Student: The target is an acyl carrier protein from Paenibacillus, possibly just one domain of it. The site is a largely helical surface with an adjoining loop.

The target sequence is: MNQNNLSQDINIIRELISSLSEPSRSIDSITTELAIENDLGIDSLQFIRFILEAEERLNRNIFNVENIAEIVTVGDIFELIQK

The starting binder, a nanobody, is: QVQLVESGGGSVQAGGSLRLSCAASGYDFRILIAGWFRQAPGKEREGVAALNVRGGIAYYADSVKGRFTVSLDNAKNTVYLQMNSLKPEDTALYYCAAHVEEYDDSGNLISSSYWGQGTQVTVSA

Here is the predicted structure of the unmutated complex.
């Protein structure tokens, strides 16, 4: 993965998380240690939306049944993108 | 390799009902997650209802709970959204989306996400 594409992909992920968070957060406040549900308030429906919109915007198939179940934090998502 | 086609949209008065269909077509695939999303003019796309097929668990936005029901007919690979007690606030372009398990050109099992083109729902006061 070249660095320009990775930076763009990380920004897309932050934008989606920012828009889906409850309460909403700025893109700059989306740090790797934040828990998707417990810290960001992204419930199961919003997380399903995230998966589908992320793959659409990234034009990448990065999520599967096994890794979806293991995602807890923003950092977990960034690790999937870097693979 | 999978196509999603929505139908069943239209115009209805407040309090009415509509049933949206999302037909998935393709070769040798299985729906894992299916959902309905909507976008009203000037607003961001939002989740309406989704179904995790393996567990049979449905999820709903608070604004539609008790009024909308998502379901899947596995034999037809068709996802439905039954919309009752419609309100003008439900007016939007409704999209079907699915996360599927399918085979790539090399025969490897992969997961992929697909979106439909949308069907318009208009609810008049």

How do they meet?

Tutor: Every structure and binding outcome here is a prediction, with no measurement behind it. Numbering runs sequentially along each chain, without an antibody scheme. The binder's CDR1 and CDR2 loops cover target S44, L45, I48 and V65, while CDR3 reaches target L52, E55, F63 and N64. The framework joins in: binder F37 and W115 rest against target L52, and binder R45 forms a salt bridge with target E56.

Student: Tell me if the binder mutation S113T compromises binding.

Tutor: Yes, predicted binding is compromised. In CDR3, S113 lies against target L52 and E55 and hydrogen-bonds to E55. With threonine, no reliable pose emerges; its extra methyl may be awkward here.

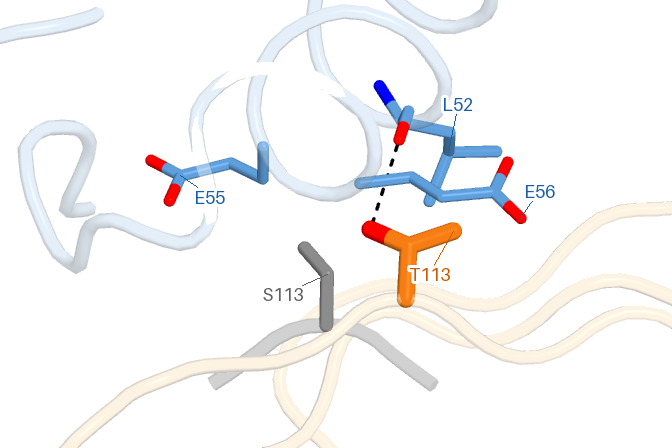
S113T near target L52, E55 and E56, with the old side chain gray, the new one orange and target residues blue. These views use one predicted model apiece and draw its polar contacts as dashes; the discussion ignores those that don't recur across predictions.

Student: Is the S111K candidate worse at binding than the running best?

Tutor: Yes, it is predicted worse. S111 in CDR3 rests on target N64. Lysine is much longer and charged, but its placement is uncertain, so the cause stays open.

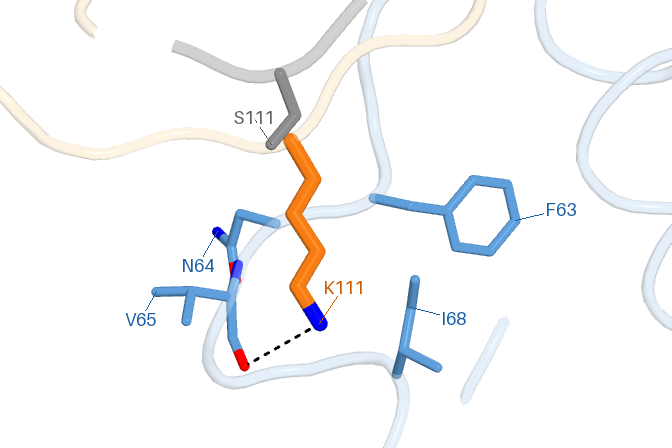
S111K beside target F63, N64, V65 and I68.

Student: Give a verdict on I33Y: tighter, looser, or same binding?

Tutor: Much tighter, as modelled, and it becomes the running best. This CDR1 position contacts target I48 before and after, while binder H99 gains contact with target I51. Tyrosine's broad ring plausibly fits this hydrophobic patch better.

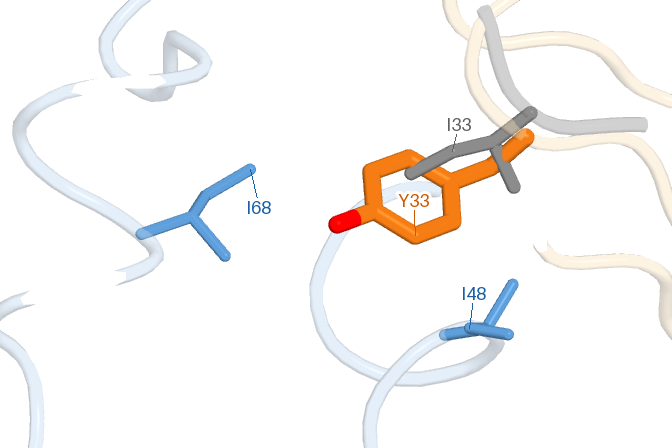
I33Y beside target I48 and I68.

Student: Is binding impaired by Y59S?

Tutor: Yes, predicted binding is badly impaired. Y59 in CDR2 spans target S44, L45 and I48. Serine hydrogen-bonds to S44 and still touches L45, but loses I48, and binder S113 stops packing against target E55. The new bond apparently cannot replace the ring's nonpolar coverage.

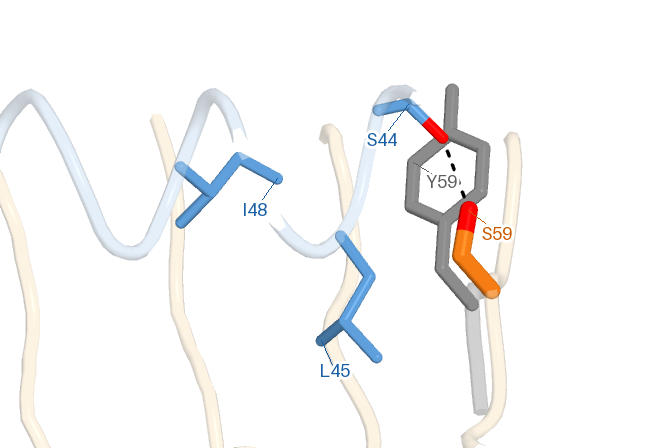
Y59S beside target S44, L45 and I48.

Student: With Y33 in place, is the S113T candidate predicted to be the better binder?

Tutor: No, predicted far worse. Serine touches and hydrogen-bonds to target E55, whereas this candidate has no dependable pose. Keeping a hydroxyl seems insufficient.

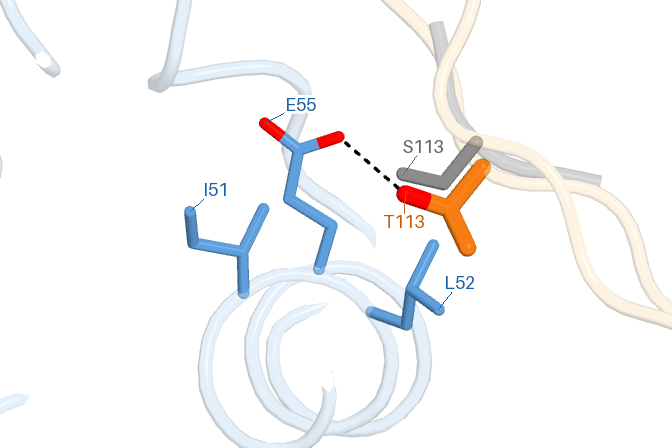
S113T near target I51, L52 and E55.

Student: Is A98L with S111R an upgrade?

Tutor: No, a large predicted downgrade. In CDR3, A98 grazes target L52 and S111 meets target N64. Both side chains grow, so crowding is possible, but the complex is unresolved and neither mutation can be blamed alone.

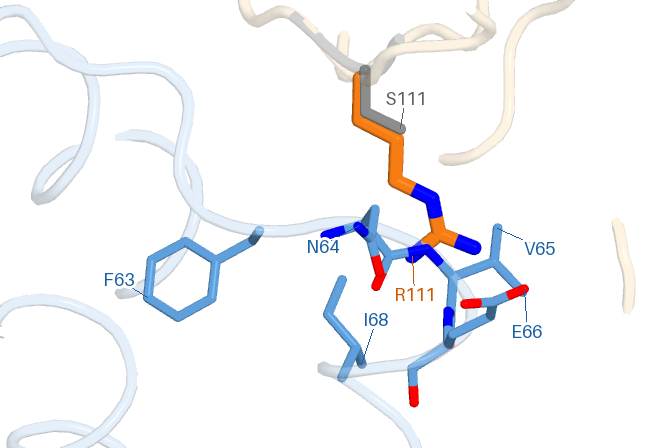
S111R, laid onto the earlier design's pose, near target F63, N64, V65 and E66.

Student: Tell me if S113N compromises binding.

Tutor: Yes, severely, in the prediction. Asparagine can form hydrogen bonds, but may be too long to reproduce serine's close approach to target E55. There is no trustworthy pose to confirm that.

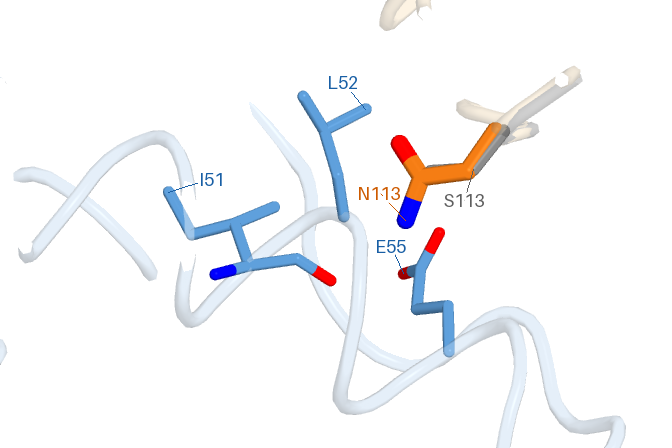
S113N, superimposed on the earlier design's pose, near target I51, L52 and E55.

Student: Is H99E worse at binding than the running best?

Tutor: Yes, predicted far worse. H99 in CDR3 lies against target I51 and F63, hydrogen-bonding to target E55 and the F63 backbone. The candidate cannot be placed reliably. Glutamate removes the ring and probably brings a repelling negative charge toward E55.

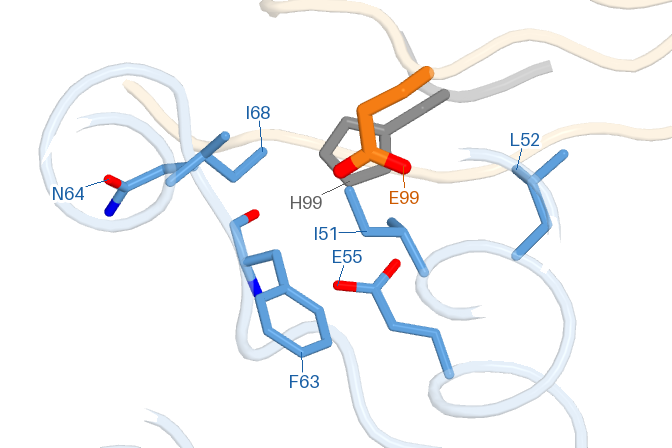
H99E among target I51, E55 and F63.

Student: Does S112R give tighter, looser, or the same binding?

Tutor: Looser, as computed. S112 in CDR3 hydrogen-bonds to N61 in the target's loop. Arginine only leans on N61, suggesting that a short polar group suits that spot better.

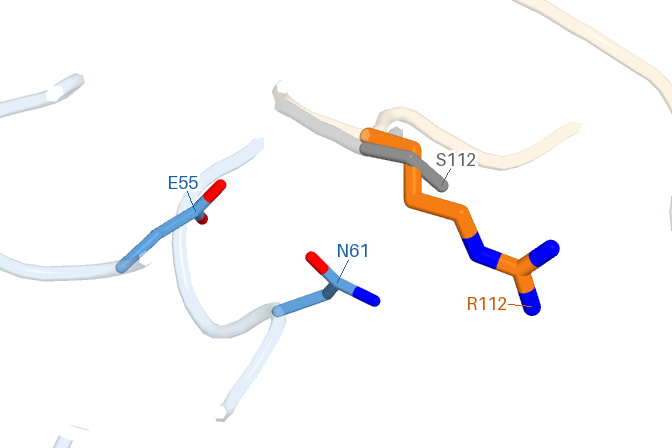
S112R near target E55 and N61.

Student: Is binding impaired by R54M?

Tutor: No, predicted binding is about the same, and the running best stands. R54 in CDR2 only brushes target V65, and methionine makes no consistent contact, so the position looks peripheral. Binder H99 loses its hydrogen bond to target E55 at little apparent cost.

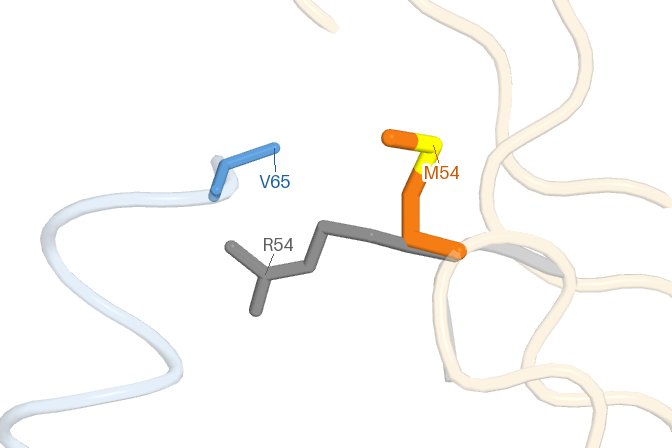
R54M near target V65.

Student: Is the L32W candidate predicted to be the better binder?

Tutor: No, predicted much worse. Either residue at this CDR1 position contacts target V65. The bond from binder H99 to target E55 disappears, but R54M tolerates that, so the contacts leave the drop unexplained. Tryptophan may simply be too bulky.

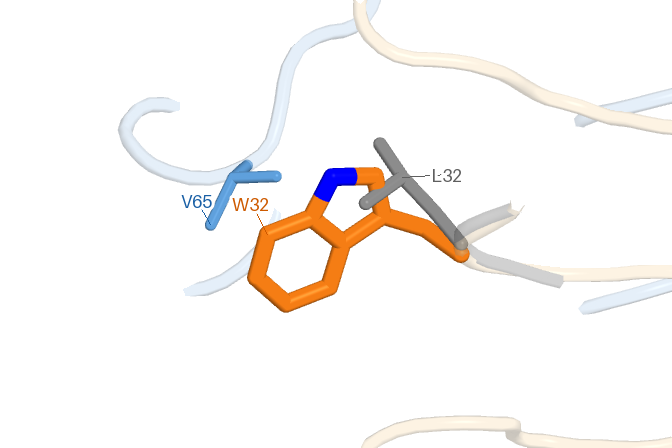
L32W beside target V65.

Student: Is Y33W an upgrade?

Tutor: No, a steep predicted downgrade. Tryptophan still meets target I48, but binder Y59 loses its own contact there. Binder R45 also loses a salt bridge to target E53, and binder H99 its bond to target E55. The larger ring may push the surfaces out of alignment.

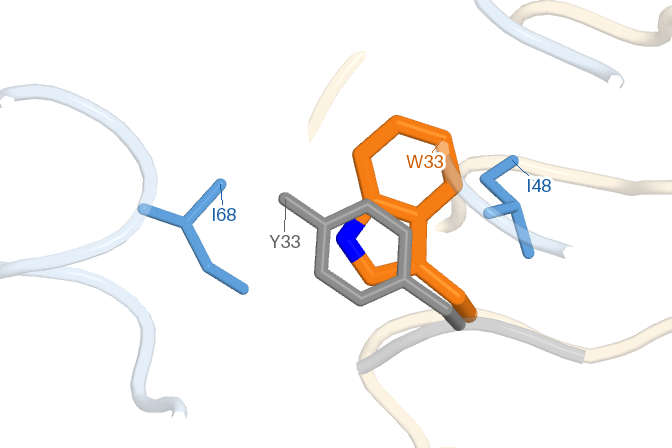
Y33W beside target I48 and I68.

Student: Tell me if A50K with S111I compromises binding.

Tutor: Yes, modelled binding suffers greatly. A50 in CDR2 sits against target I48, and binder S111 against target N64. No clear pose remains. Lysine could force bulk and charge onto a nonpolar patch, though its effect cannot be separated from isoleucine's.

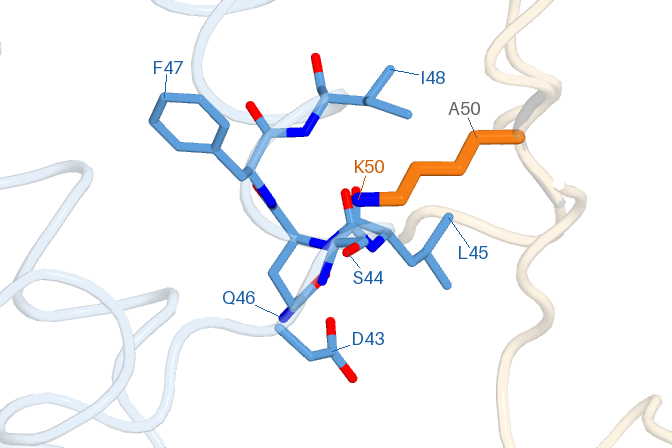
A50K, laid onto the earlier design's pose, near target S44, L45 and I48.

Student: Is N52W with H99F worse than the running best?

Tutor: Yes, predicted far worse. N52 in CDR2 skims target I48, while binder H99 bonds to target E55 and the F63 backbone. Phenylalanine's ring cannot make those hydrogen bonds, and tryptophan adds considerable bulk. With the pose uncertain, either could be responsible.

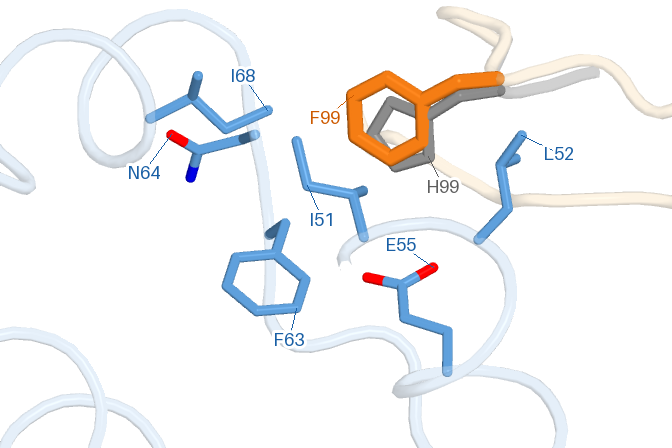
H99F among target I51, E55 and F63.

Student: Give a verdict on A98I with S111G: tighter, looser, or same?

Tutor: Tighter, as predicted, so both join Y33 in the running best. I98 grazes target L52, just as alanine does. G111 trades serine's packing on target N64 for glancing contact with target N61, F63 and N64. These contacts do not explain the gain. CDR3 may settle more comfortably, but neither mutation earns the credit alone.

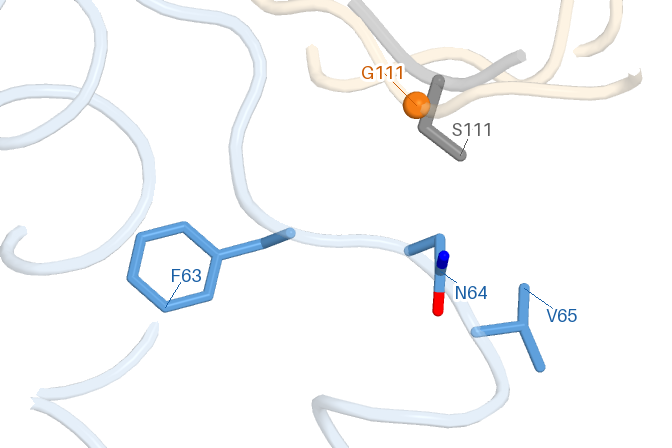
S111G beside target F63, N64 and V65.

Student: Is binding impaired by A97G?

Tutor: Not at all; predicted binding is enhanced, and G97 is carried forward. This CDR3 position goes from resting on target L52 to scarcely touching it. Hydrogen bonds from binder H99 to target E55 and from binder W115 to the target L52 backbone also vanish. Those losses cannot account for a gain; perhaps glycine gives its neighbours room to adjust.

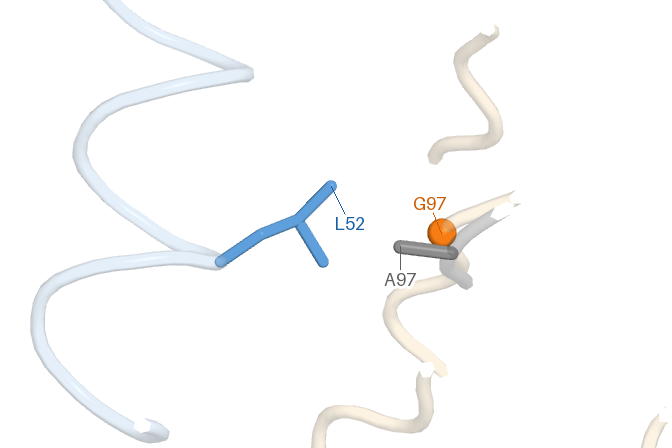
A97G beside target L52.

Student: With CDR3 altered, is S113T predicted to be the better binder?

Tutor: No, predicted far worse. Threonine keeps contact with target L52 and a hydrogen bond to target E55, but loses serine's packing and backbone hydrogen bond with E55. Binder R54 gains contact with target V65, and binder H99 regains its E55 bond, evidently without compensating. The branched side chain may fit poorly.

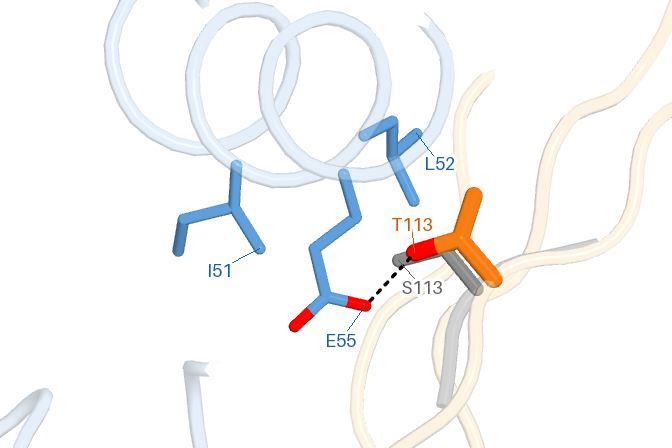
S113T among target I51, L52 and E55.

Student: Is Y59W an upgrade?

Tutor: No, a large computed downgrade. Tryptophan keeps target S44 and I48 but loses target L45. Binder A50 picks up L45, and binder W115 recovers its bond to the target L52 backbone. Since serine also fares badly, tyrosine's particular shape probably matters more than size alone.

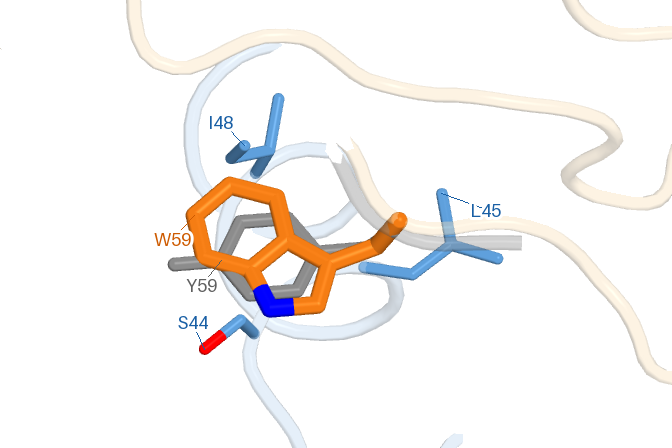
Y59W beside target S44, L45 and I48.

Student: Tell me if L32I with S113T compromises binding.

Tutor: Yes, predicted binding falls sharply. I32 retains leucine's contact with target V65, and T113 retains serine's packing on target L52 and E55 and its bonds to E55. The contacts therefore offer no explanation. S113T is suspect because it loses on its own, but L32I may contribute.

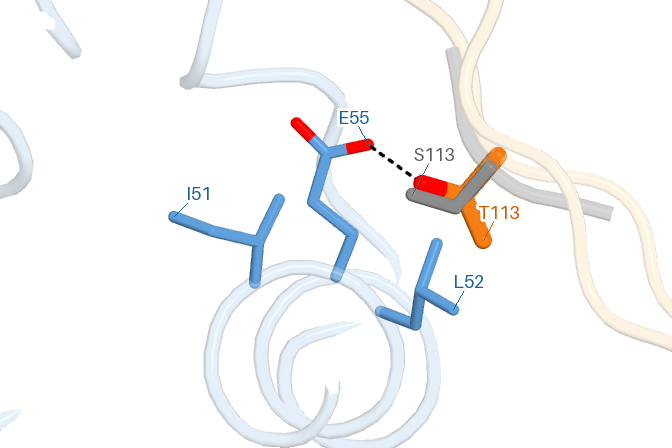
S113T beside target I51, L52 and E55.

Student: Which design is best overall?

Tutor: The one carrying I33Y, A97G, A98I and S111G. It is predicted to bind far better than the start, with a confidently modelled interface.

Its sequence is: QVQLVESGGGSVQAGGSLRLSCAASGYDFRILYAGWFRQAPGKEREGVAALNVRGGIAYYADSVKGRFTVSLDNAKNTVYLQMNSLKPEDTALYYCGIHVEEYDDSGNLIGSSYWGQGTQVTVSA

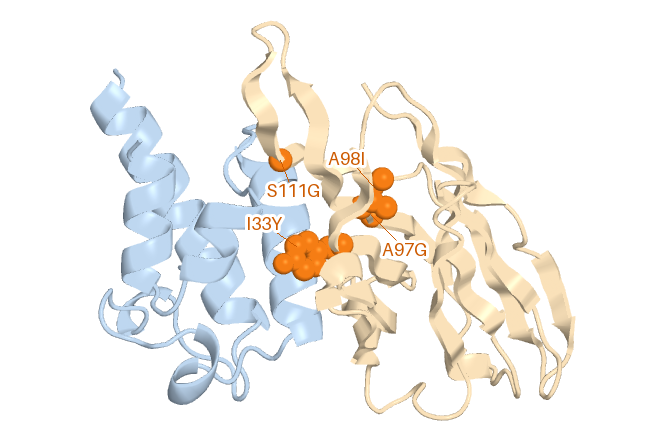
The whole final complex, with the target pale blue, the binder pale orange and side chains that differ from the start as orange spheres.

Student: What does this target want from a binder?

Tutor: The predictions favor closely fitted cover for its hydrophobic residues, with hydrogen bonds alongside. That means tyrosine at binder position 33, against target I48 and I68, and at 59, across target S44, L45 and I48. Binder H99 supplies a polar ring that meets target I51 and F63 and bonds to the F63 backbone. Binder S113 supplies a small, unbranched partner for target E55.

Binder L32 covers target V65, and binder A50 sits against target I48. Framework F37 and W115 cover target L52, while binder R45 pairs with target E56, though alternatives to those three are untested. In CDR3, the predictions favor glycine at 97, serine over arginine at 112, and I98 together with G111.

They disfavor tryptophan at binder positions 32, 33 and 59, serine at 59, glutamate at 99, lysine at 111, and threonine or asparagine at 113. On this surface, modelled binding seems to depend more on fit than on added bulk or extra hydrogen bonds.